# Designing an antibody Fv against a Parcubacteria nucleotidyl transferase domain protein

The binder covers a surface made of a helix near the target's N terminus, the loop that follows it, a second loop from the middle of the chain, and a strand near the C terminus. Charged side chains and exposed aromatic rings share this surface. The target is a polymerase nucleotidyl transferase domain-containing protein from the Parcubacteria group, and the sequence shown may be just one domain of it.

Target sequence: MTLEELKYKTESVFDKYPIKYAGVFGSFARGEEKSDSDVDIMIDYYRPFSLLDLIGLENNLKDLLQKKVDVVTENGASKYMKPNMLRDLKVFYGSR

Starting design: VH: EVQLQQSGPELVQPGASVKISCKTSGYTFTLFNMHWVKQSHGKSLEWIGGIRTHNGDTSYKQSFKDKATLTVDKSSSTAYMELNSLTSEDSAVYYCATDLRPYWGQGTLVTVSA VL: DILLTQSPAILSVSPGERVSFSCRASQSIGIRLHWFQQRINGSPRLLIEYASSLASGIPSRFSGSGSGTDFTLTINSVESEDIADYYCQQPNPLTWTFGSGTKLEIK

Modelled complex:
């Protein structure tokens, strides 16, 4: 699945929420994904945006993609991992 | 920086066609859809259609379905709109805009005169 | 199809006054509504995203509110540079809808 295909499949889900941007990181962003690899997505958002919204977004993406999907917020990313996540980040929705 | 640079103004005769270009830079062209908007002098903004830049899929407002044709050239990161069978009602400024907010082209004036 | 109705067509106010622009959607669109400013001979400029989020570089005198079907753009103290047309927009993937616009005039 290409990044363009990911955007095409998921943009209607992201459009349901006040998402500033969405990007991939991890193995998908580096082109190292396997068929059973997680899809790792970083987002930022406009308020209001609750934990329930985040969970709902993630569940909608999992159902749509039929894959394991991990969604992290930029502010919620581990300080030790965030530099690596941002280095690999490929934005496919909105603008960072 | 993101830029959308449109082709220059067009003065054309009724019945002719015109093809407007929208050259992009500063972002990955194939990740974001392109939209085209018409604005006649003193009138509101009117959406014409959109194109998925990675595969060429299009959606048109019904009133433009037989008037406008949207295409892309991925190798040059350029979107195009062709307007056919021009009449005086087609005289307007035409904008390209990404779904990457808030980026709009500068507009292209098309003038149709006898 | 979603229709956006803007009212009034023209607003005339004095400098320093508070002014509000109305946009009404034909069905609920949540907070998925943007506001644009267009000055004479200019391209549209994004003011407000998602009903209430101020876009980058936009003065704080602009604000947005509303959800569902009723949305408001407000300028709390109008300046002469605010003379423009104002549009609401509902963006969907590959489908956009614009309101008819409201013209702001300064007395």
């Amino acid at each position: 699945m290409t990044l363009e295909e990911l955007k095409y499949k998921t943009e209607s889900v992201f459009d349901k929420y006040p998402i500033k941007y969405a990007g991939v990181f991890g193995s998908f962003a580096r082109g190292e994904e396997k068929s059973d690899s997680d899809v790792d997505i970083m987002i930022d958002y406009y308020r209001p945006f609750s934990l329930l919204d985040l969970i709902g977004l993630e569940n909608n993406l999992k159902d749509l993609l039929q894959k394991k999907v991990d969604v992290v917020t930029e502010n919620g990313a581990s300080k030790y991992m965030k530099p690596n996540m941002l280095r690999d980040l490929k934005v496919f929705y909105g603008s960072r | 920086e993101v830029q959308l640079q449109q082709s220059g103004p067009e003065l054309v005769q009724p019945g002719a066609s015109v093809k407007i270009s929208c050259k992009t830079s500063g972002y990955t062209f194939t990740l974001f859809n392109m939209h085209w908007v018409k604005q006649s002098h003193g009138k509101s903004l009117e959406w014409i259609g959109g194109i998925r830049t990675h595969n060429g899929d299009t959606s048109y407002k019904q009133s433009f379905k037989d008037k406008a044709t949207l295409t892309v050239d991925k190798s040059s990161s350029t979107a195009y709109m062709e307007l056919n069978s021009l009449t005086s009602e087609d005289s307007a400024v035409y904008y390209c805009a990404t779904d990457l907010r808030p980026y709009w082209g500068q507009g292209t004036l098309v003038t149709v005169s006898a | 199809d979603i229709l956006l109705t803007q009212s009034p067509a023209i607003l005339s106010v004095s400098p320093g006054e508070r002014v509000s622009f109305s946009c009404r959607a034909s069905q609920s669109i949540g907070i998925r509504l943007h506001w644009f400013q267009q000055r004479i001979n200019g391209s549209p400029r994004l003011l407000i995203e998602y009903a209430s989020s101020l876009a980058s570089g936009i003065p704080s005198r602009f604000s947005g509110s509303g959800s569902g079907t009723d949305f408001t753009l407000t300028i709390n103290s109008v300046e002469s540079e605010d003379i423009a047309d104002y549009y609401c927009q509902q963006p969907n993937p590959l489908t956009w809808t614009f309101g008819s616009g409201t013209k702001l005039e300064i007395k």

Nothing here is measured by experiment; all structures and binding effects are computational predictions. Binder residues are marked HC (heavy chain) or LC (light chain), and unmarked residues belong to the target. Numbering runs sequentially along each chain and follows no antibody scheme. Each design is made from, and compared with, the best design so far.

Design 1. Predicted affinity for the HC Leu31Tyr variant falls sharply. In the starting design, this CDR-H1 leucine rests against Leu3, Glu4 and Phe92, and its backbone hydrogen-bonds to Lys7. The tyrosine variant cannot be placed on the target with confidence, so its contacts are unknown. A long, rigid ring may not fit where the leucine sits, between helix and strand. The leucine stays.

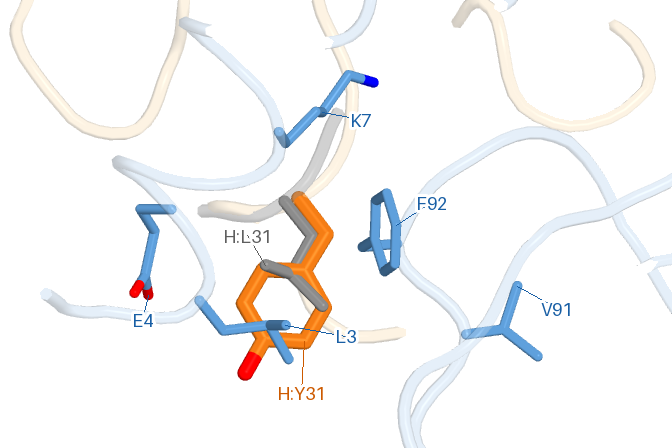
HC Leu31Tyr is overlaid on the earlier pose near Leu3, Glu4, Lys7 and Phe92, with the old side chain gray, the new one orange and target residues blue. Here and below, any dashes link polar atoms that lie close in one sampled model; some don't hold up in repeat predictions, and the text doesn't count them.

Design 2. Compared with the starting design, HC Phe32Pro + LC Ser53Arg is probably a far weaker binder. HC Phe32 lies against Phe92 and Tyr93, and LC Ser53, in CDR-L2, against Tyr46. Again no reliable pose emerges. Proline could distort CDR-H1, or arginine could crowd Tyr46, but the two effects cannot be separated. Neither edit is kept.

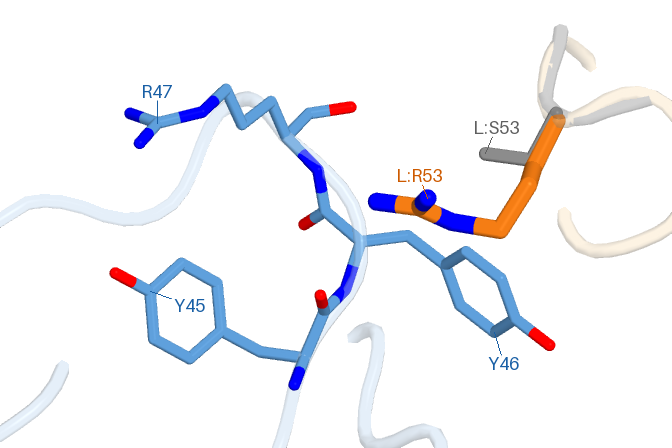
LC Ser53Arg is overlaid on the earlier pose beside Tyr45, Tyr46 and Arg47.

Design 3. The predicted outcome of LC Asn92Arg for engagement of the target is essentially no change. This CDR-L3 position only grazes Asp15 with either side chain. Arginine could in principle pair with the aspartate, but no salt bridge forms, and the edit is dropped.

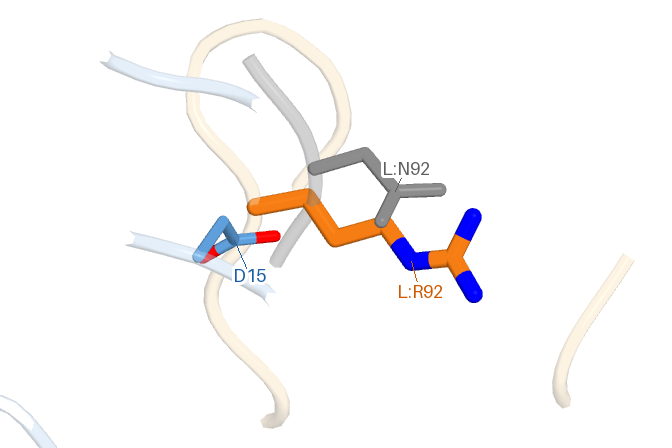
LC Asn92Arg is shown near Asp15.

Design 4. Predicted affinity for the LC Pro93Ser variant rises sharply. The CDR-L3 proline leans on Glu11 and Asp15 but has no hydrogen-bond donor to offer them. Serine keeps the Glu11 contact and hydrogen-bonds to Asp15 through both backbone and side chain, while HC Leu100 loses its packing on Ser95. An uncharged polar residue with a free backbone NH plausibly suits this acidic stretch better than proline. This becomes the best design so far.

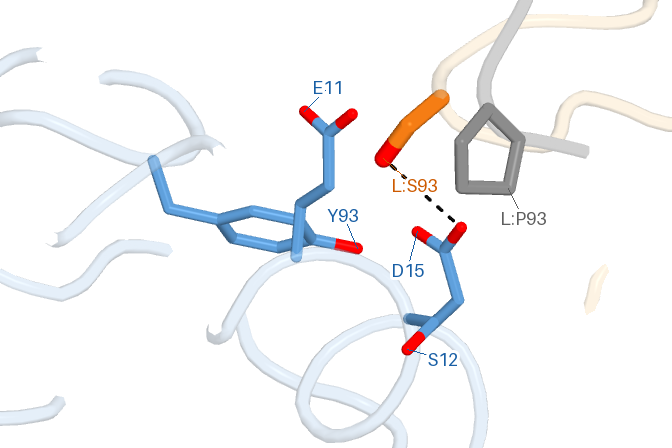
LC Pro93Ser is shown with Glu11, Ser12, Asp15 and Tyr93.

Design 5. Versus the best design so far, HC Thr30Arg + HC Asp57Met + LC Tyr50Gly is probably the weaker binder. HC Arg30 trades a hydrogen bond to Glu4 for a salt bridge, and HC position 57 stays at the fringe of Tyr8. LC Tyr50 covers Pro18 and Tyr46 and hydrogen-bonds to the Ile19 backbone, whereas glycine only brushes Tyr46. Losing the ring is the likeliest cost, although it is not tested alone. The edits are discarded.

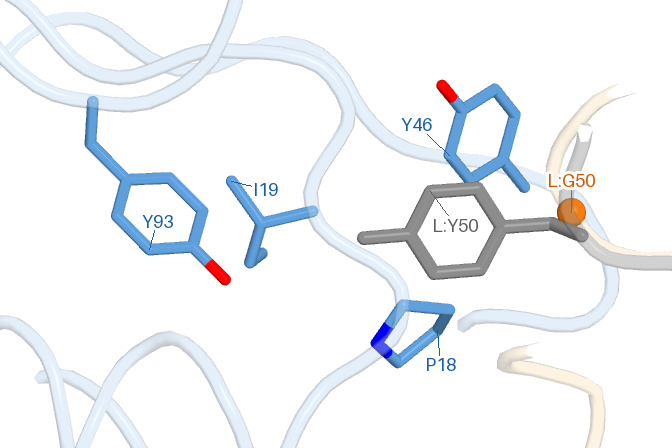
LC Tyr50Gly is shown with Pro18, Ile19, Tyr46 and Tyr93.

Design 6. The computed outcome of LC Asn92Ser is no real change in binding. Serine, like asparagine and arginine, makes only glancing contact with Asp15, suggesting that this side chain contributes little. The best design so far stands.

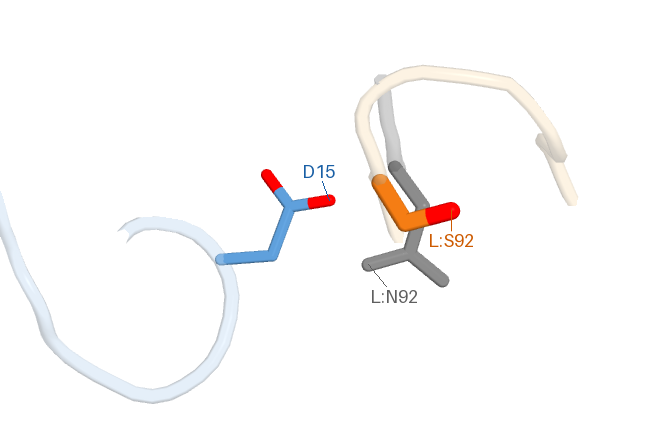
LC Asn92Ser is shown near Asp15.

Design 7. Predicted affinity for the HC His54Phe + HC Asn55Pro + LC Asn92Ser variant goes up. In CDR-H2, HC Phe54 keeps the histidine's contacts with Glu4 and Tyr8 and adds Glu5. HC Pro55 settles on Tyr8, which the asparagine hardly reaches. HC Arg52 gains packing on Glu11, though HC Asp99 loses its salt bridge to Lys7. LC Ser92 remains peripheral and is neutral alone in design 6, so the gain probably comes from the CDR-H2 pair, which lays more nonpolar surface against the helix. All three edits are carried forward.

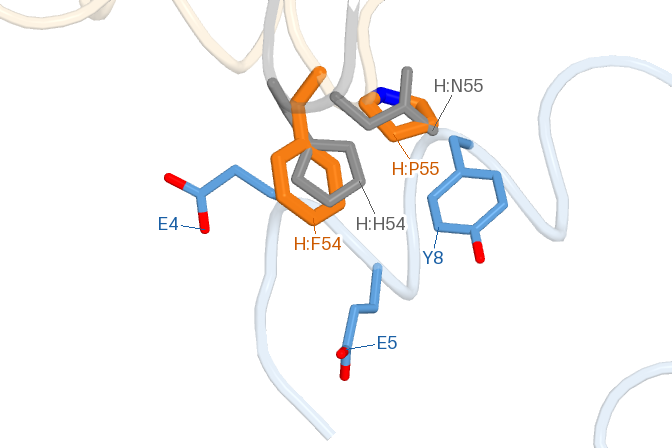
HC His54Phe and HC Asn55Pro are shown with Glu4, Glu5 and Tyr8.

Design 8. The HC Asp99Phe + HC Leu100Tyr + LC Ser93Asp variant is expected to bind more weakly than the best design so far. The new CDR-H3 rings improve on marginal contacts, HC Phe99 reaching Tyr93 and HC Tyr100 reaching Gly94 and Ser95. However, LC Asp93 keeps only the backbone hydrogen bond to Asp15 and brings a negative charge close to both Glu11 and Asp15. HC Phe54 also slips off Tyr8. Charge repulsion may outweigh the added packing, and the set is not kept.

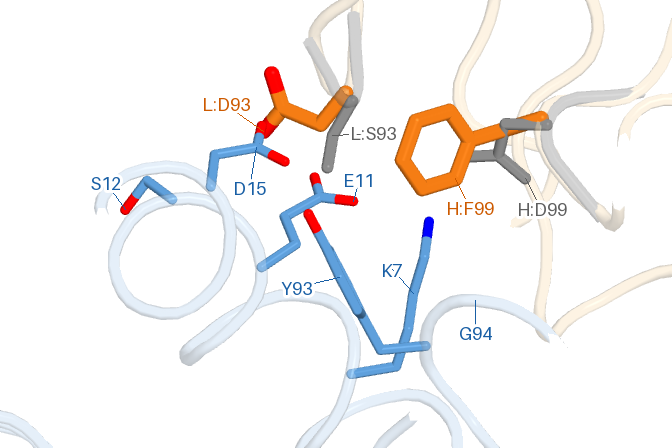
LC Ser93Asp and HC Asp99Phe are shown with Lys7, Glu11, Asp15, Tyr93 and Gly94.

Design 9. The modelled outcome of HC Phe32Leu + HC Asp99Glu for engagement of the target is an improvement. HC Leu32 gives up the ring's contacts with Phe92 and Tyr93 and merely skims Lys7 and Gly94. HC Glu99, one methylene longer than aspartate, restores the salt bridge to Lys7, though it lies near the like-charged Glu11. HC Leu100 now packs against Tyr93, and HC Arg101 against Lys20 despite their shared positive charge. The longer reach and a resettled CDR-H3 may both help, but neither edit can be credited alone. Both are carried forward.

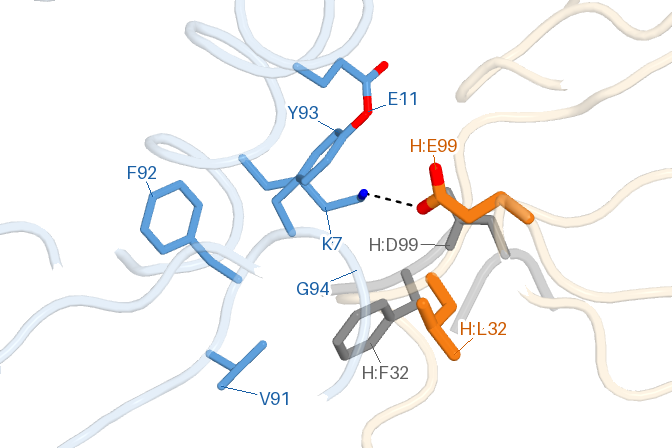
HC Phe32Leu and HC Asp99Glu are shown with Lys7, Glu11, Phe92, Tyr93 and Gly94.

Design 10. Predicted affinity for the HC Leu100Tyr + HC Arg101Pro + LC Glu49Asp variant drops steeply. Before the edits, HC Leu100 rests on Tyr93, HC Arg101 hydrogen-bonds to the backbone and side chain of Ser95, and the framework residue LC Glu49 hydrogen-bonds to Tyr46. Afterward there is no dependable pose to inspect. Proline cannot donate the arginine's hydrogen bonds, and aspartate may fall short of Tyr46, but the cause remains uncertain. None of the edits is kept.

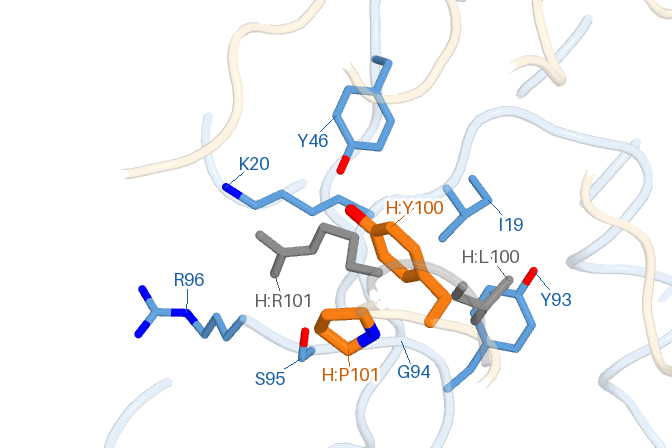
HC Arg101Pro and HC Leu100Tyr are overlaid on the earlier pose near Lys20, Tyr46, Tyr93 and Ser95.

Design 11. Versus the best design so far, HC Leu31Lys is probably a much weaker binder. The leucine's packing on Leu3, Glu4 and Phe92 gives way to faint contacts with Lys7 and Val91. HC Leu100 shifts from Tyr93 to Gly94, while HC Arg52 and HC Arg101 lose their packing on Glu11 and Lys20. Together with design 1, this suggests that the site needs a nonpolar side chain of about leucine's size and shape. The leucine is retained.

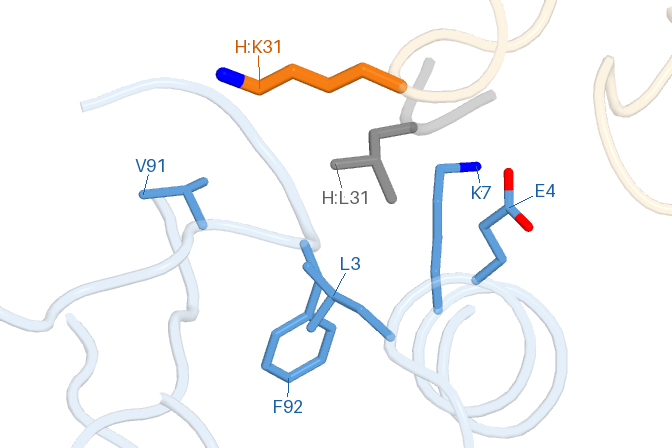
HC Leu31Lys is shown with Leu3, Glu4, Lys7, Val91 and Phe92.

Design 12. The predicted outcome of HC Pro55Ala + LC Ile31Val is little change in binding. Alanine still meets Tyr8, although HC Phe54 no longer does. In CDR-L1, the shorter valine holds Pro18 but loses the isoleucine's contacts with Tyr46 and Pro48. Both positions seem to tolerate a smaller nonpolar residue, but the edits bring no gain and are set aside.

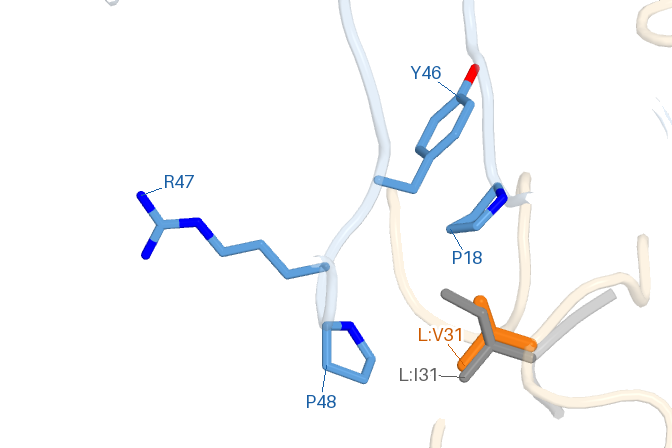
LC Ile31Val is shown with Pro18, Tyr46, Arg47 and Pro48.

Design 13. Predicted affinity for the LC Arg32His + LC Tyr50Phe variant stays about the same. The CDR-L1 histidine lies against Lys16 and Tyr17, where the arginine lies against Asp15. LC Phe50 covers Pro18 and Tyr46 just as tyrosine does. Read alongside design 5, this suggests that the ring matters more than its hydroxyl. The edits are not carried forward.

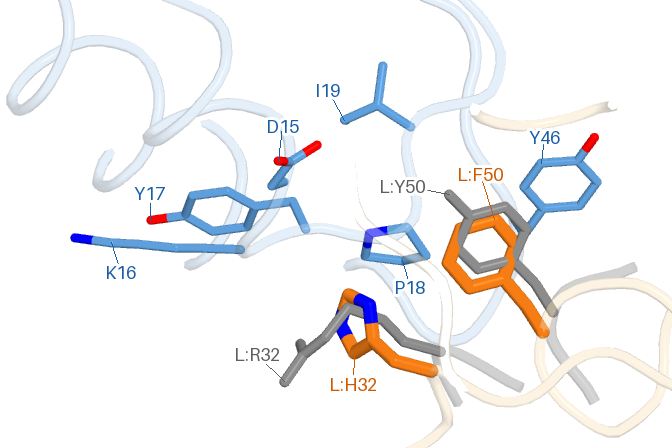
LC Arg32His and LC Tyr50Phe are shown with Asp15, Lys16, Tyr17, Pro18 and Tyr46.

Design 14. Versus the best design so far, LC Ser93Asn is probably an equally good binder. Asparagine contacts Glu11 and Asp15 without the serine's hydrogen bonds. Elsewhere, HC Lys74 gains a salt bridge to Glu4 and HC Leu31 regains its backbone hydrogen bond to Lys7, while HC Arg52 and HC Arg101 lose packing. These shifts may offset one another, or the serine's hydrogen bonds may matter less than having an uncharged residue other than proline here. Serine stays.

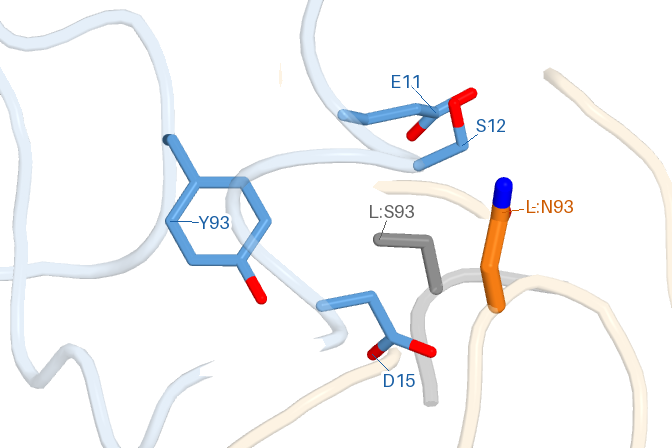
LC Ser93Asn is shown with Glu11, Ser12, Asp15 and Tyr93.

Design 15. The computed outcome of HC Pro55Lys + HC Thr58Ala + HC Leu100Gly for engagement of the target is a large loss. HC Lys55 still meets Tyr8, and HC position 58 has no lasting target contact before or after. Glycine removes the HC Leu100 contact with Tyr93. Packing also disappears between HC Arg52 and Glu11, HC Phe54 and Tyr8, and HC Arg101 and Lys20. A bare, more flexible CDR-H3 may loosen the wider interface, though the other edits could contribute. All are discarded.

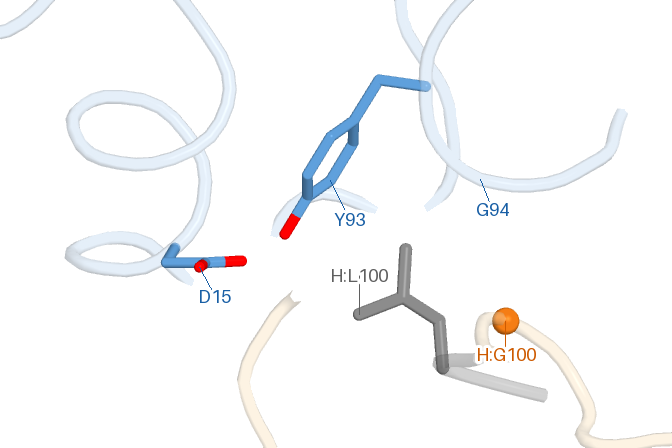
HC Leu100Gly is shown with Asp15, Tyr93 and Gly94.

Design 16. Predicted affinity for the HC Pro55Asn + HC Leu100Gly variant goes down. The restored asparagine only grazes Tyr8, and glycine again leaves Tyr93 without its partner. HC Arg52 loses packing on Glu11, and HC Arg101 loses both its Lys20 packing and its hydrogen bond to the Ser95 backbone. The glycine shared with design 15 points to a role for HC Leu100, but HC position 55 changes in both, so the inference is tentative. Neither edit is kept.

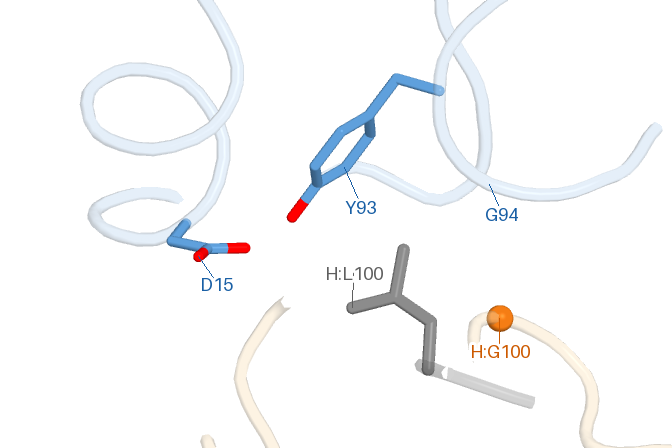
HC Leu100Gly, here paired with HC Pro55Asn, is shown with Asp15, Tyr93 and Gly94.

Design 17. The HC Phe54Trp variant is expected to bind about as well as the best design so far. Tryptophan lies on Glu4, Glu5 and Tyr8, as phenylalanine does. The larger ring apparently fits but finds no new partner, and phenylalanine is retained.

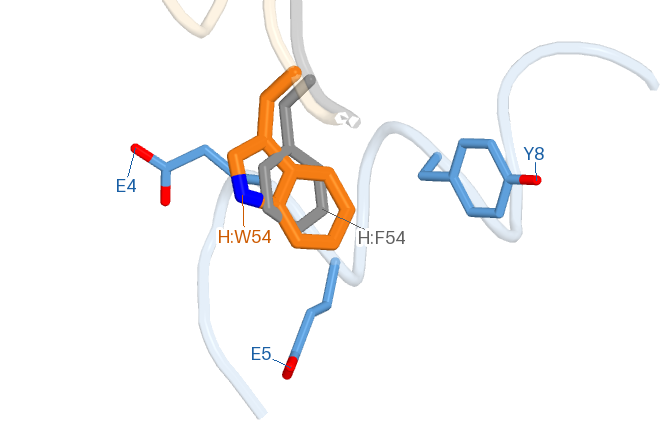
HC Phe54Trp is shown with Glu4, Glu5 and Tyr8.

The best design overall is design 9, which carries HC Phe32Leu + HC His54Phe + HC Asn55Pro + HC Asp99Glu + LC Asn92Ser + LC Pro93Ser. Its interface is modelled with confidence, and it is predicted to bind far better than the starting design.

Final design: VH: EVQLQQSGPELVQPGASVKISCKTSGYTFTLLNMHWVKQSHGKSLEWIGGIRTFPGDTSYKQSFKDKATLTVDKSSSTAYMELNSLTSEDSAVYYCATELRPYWGQGTLVTVSA VL: DILLTQSPAILSVSPGERVSFSCRASQSIGIRLHWFQQRINGSPRLLIEYASSLASGIPSRFSGSGSGTDFTLTINSVESEDIADYYCQQPSSLTWTFGSGTKLEIK

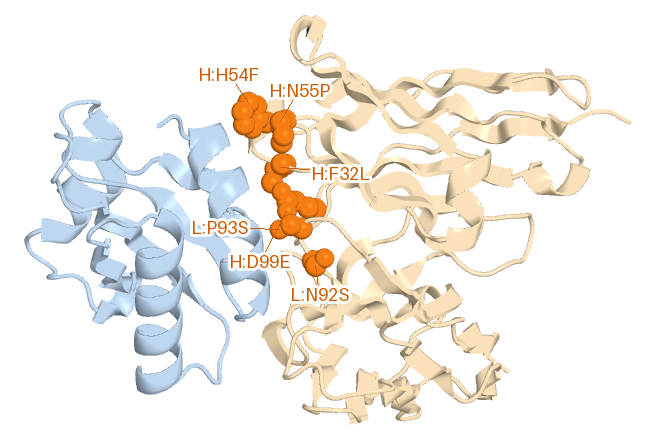
The final complex is shown with the target pale blue, the binder pale orange and the side chains that differ from the start as orange spheres.

Against this target, the predictions favor nonpolar side chains on the exposed hydrophobic patches. The clearest case is leucine at HC 31, against Leu3 and Phe92. Less firmly, they favor an aromatic ring at HC 54 and a small nonpolar residue at HC 55 around Tyr8, leucine at HC 100 on Tyr93, and an aromatic ring at LC 50, with isoleucine or valine at LC 31, over Pro18 and Tyr46.

Beside the acidic Glu11 and Asp15, the predictions favor an uncharged polar residue, serine or asparagine, at LC 93. The best design also pairs HC Glu99 with Lys7, HC Asn33 and HC Arg52 with Glu11, HC Thr30 with Glu4, HC Arg101 with Ser95, and LC Glu49 with Tyr46, although none of these contacts is tested alone. LC 92 appears to matter little.

The predictions argue against tyrosine or lysine at HC 31 and proline at LC 93. On the weaker evidence of combined edits, they also disfavor aspartate at LC 93, glycine at LC 50 or HC 100, and proline at HC 32 or HC 101.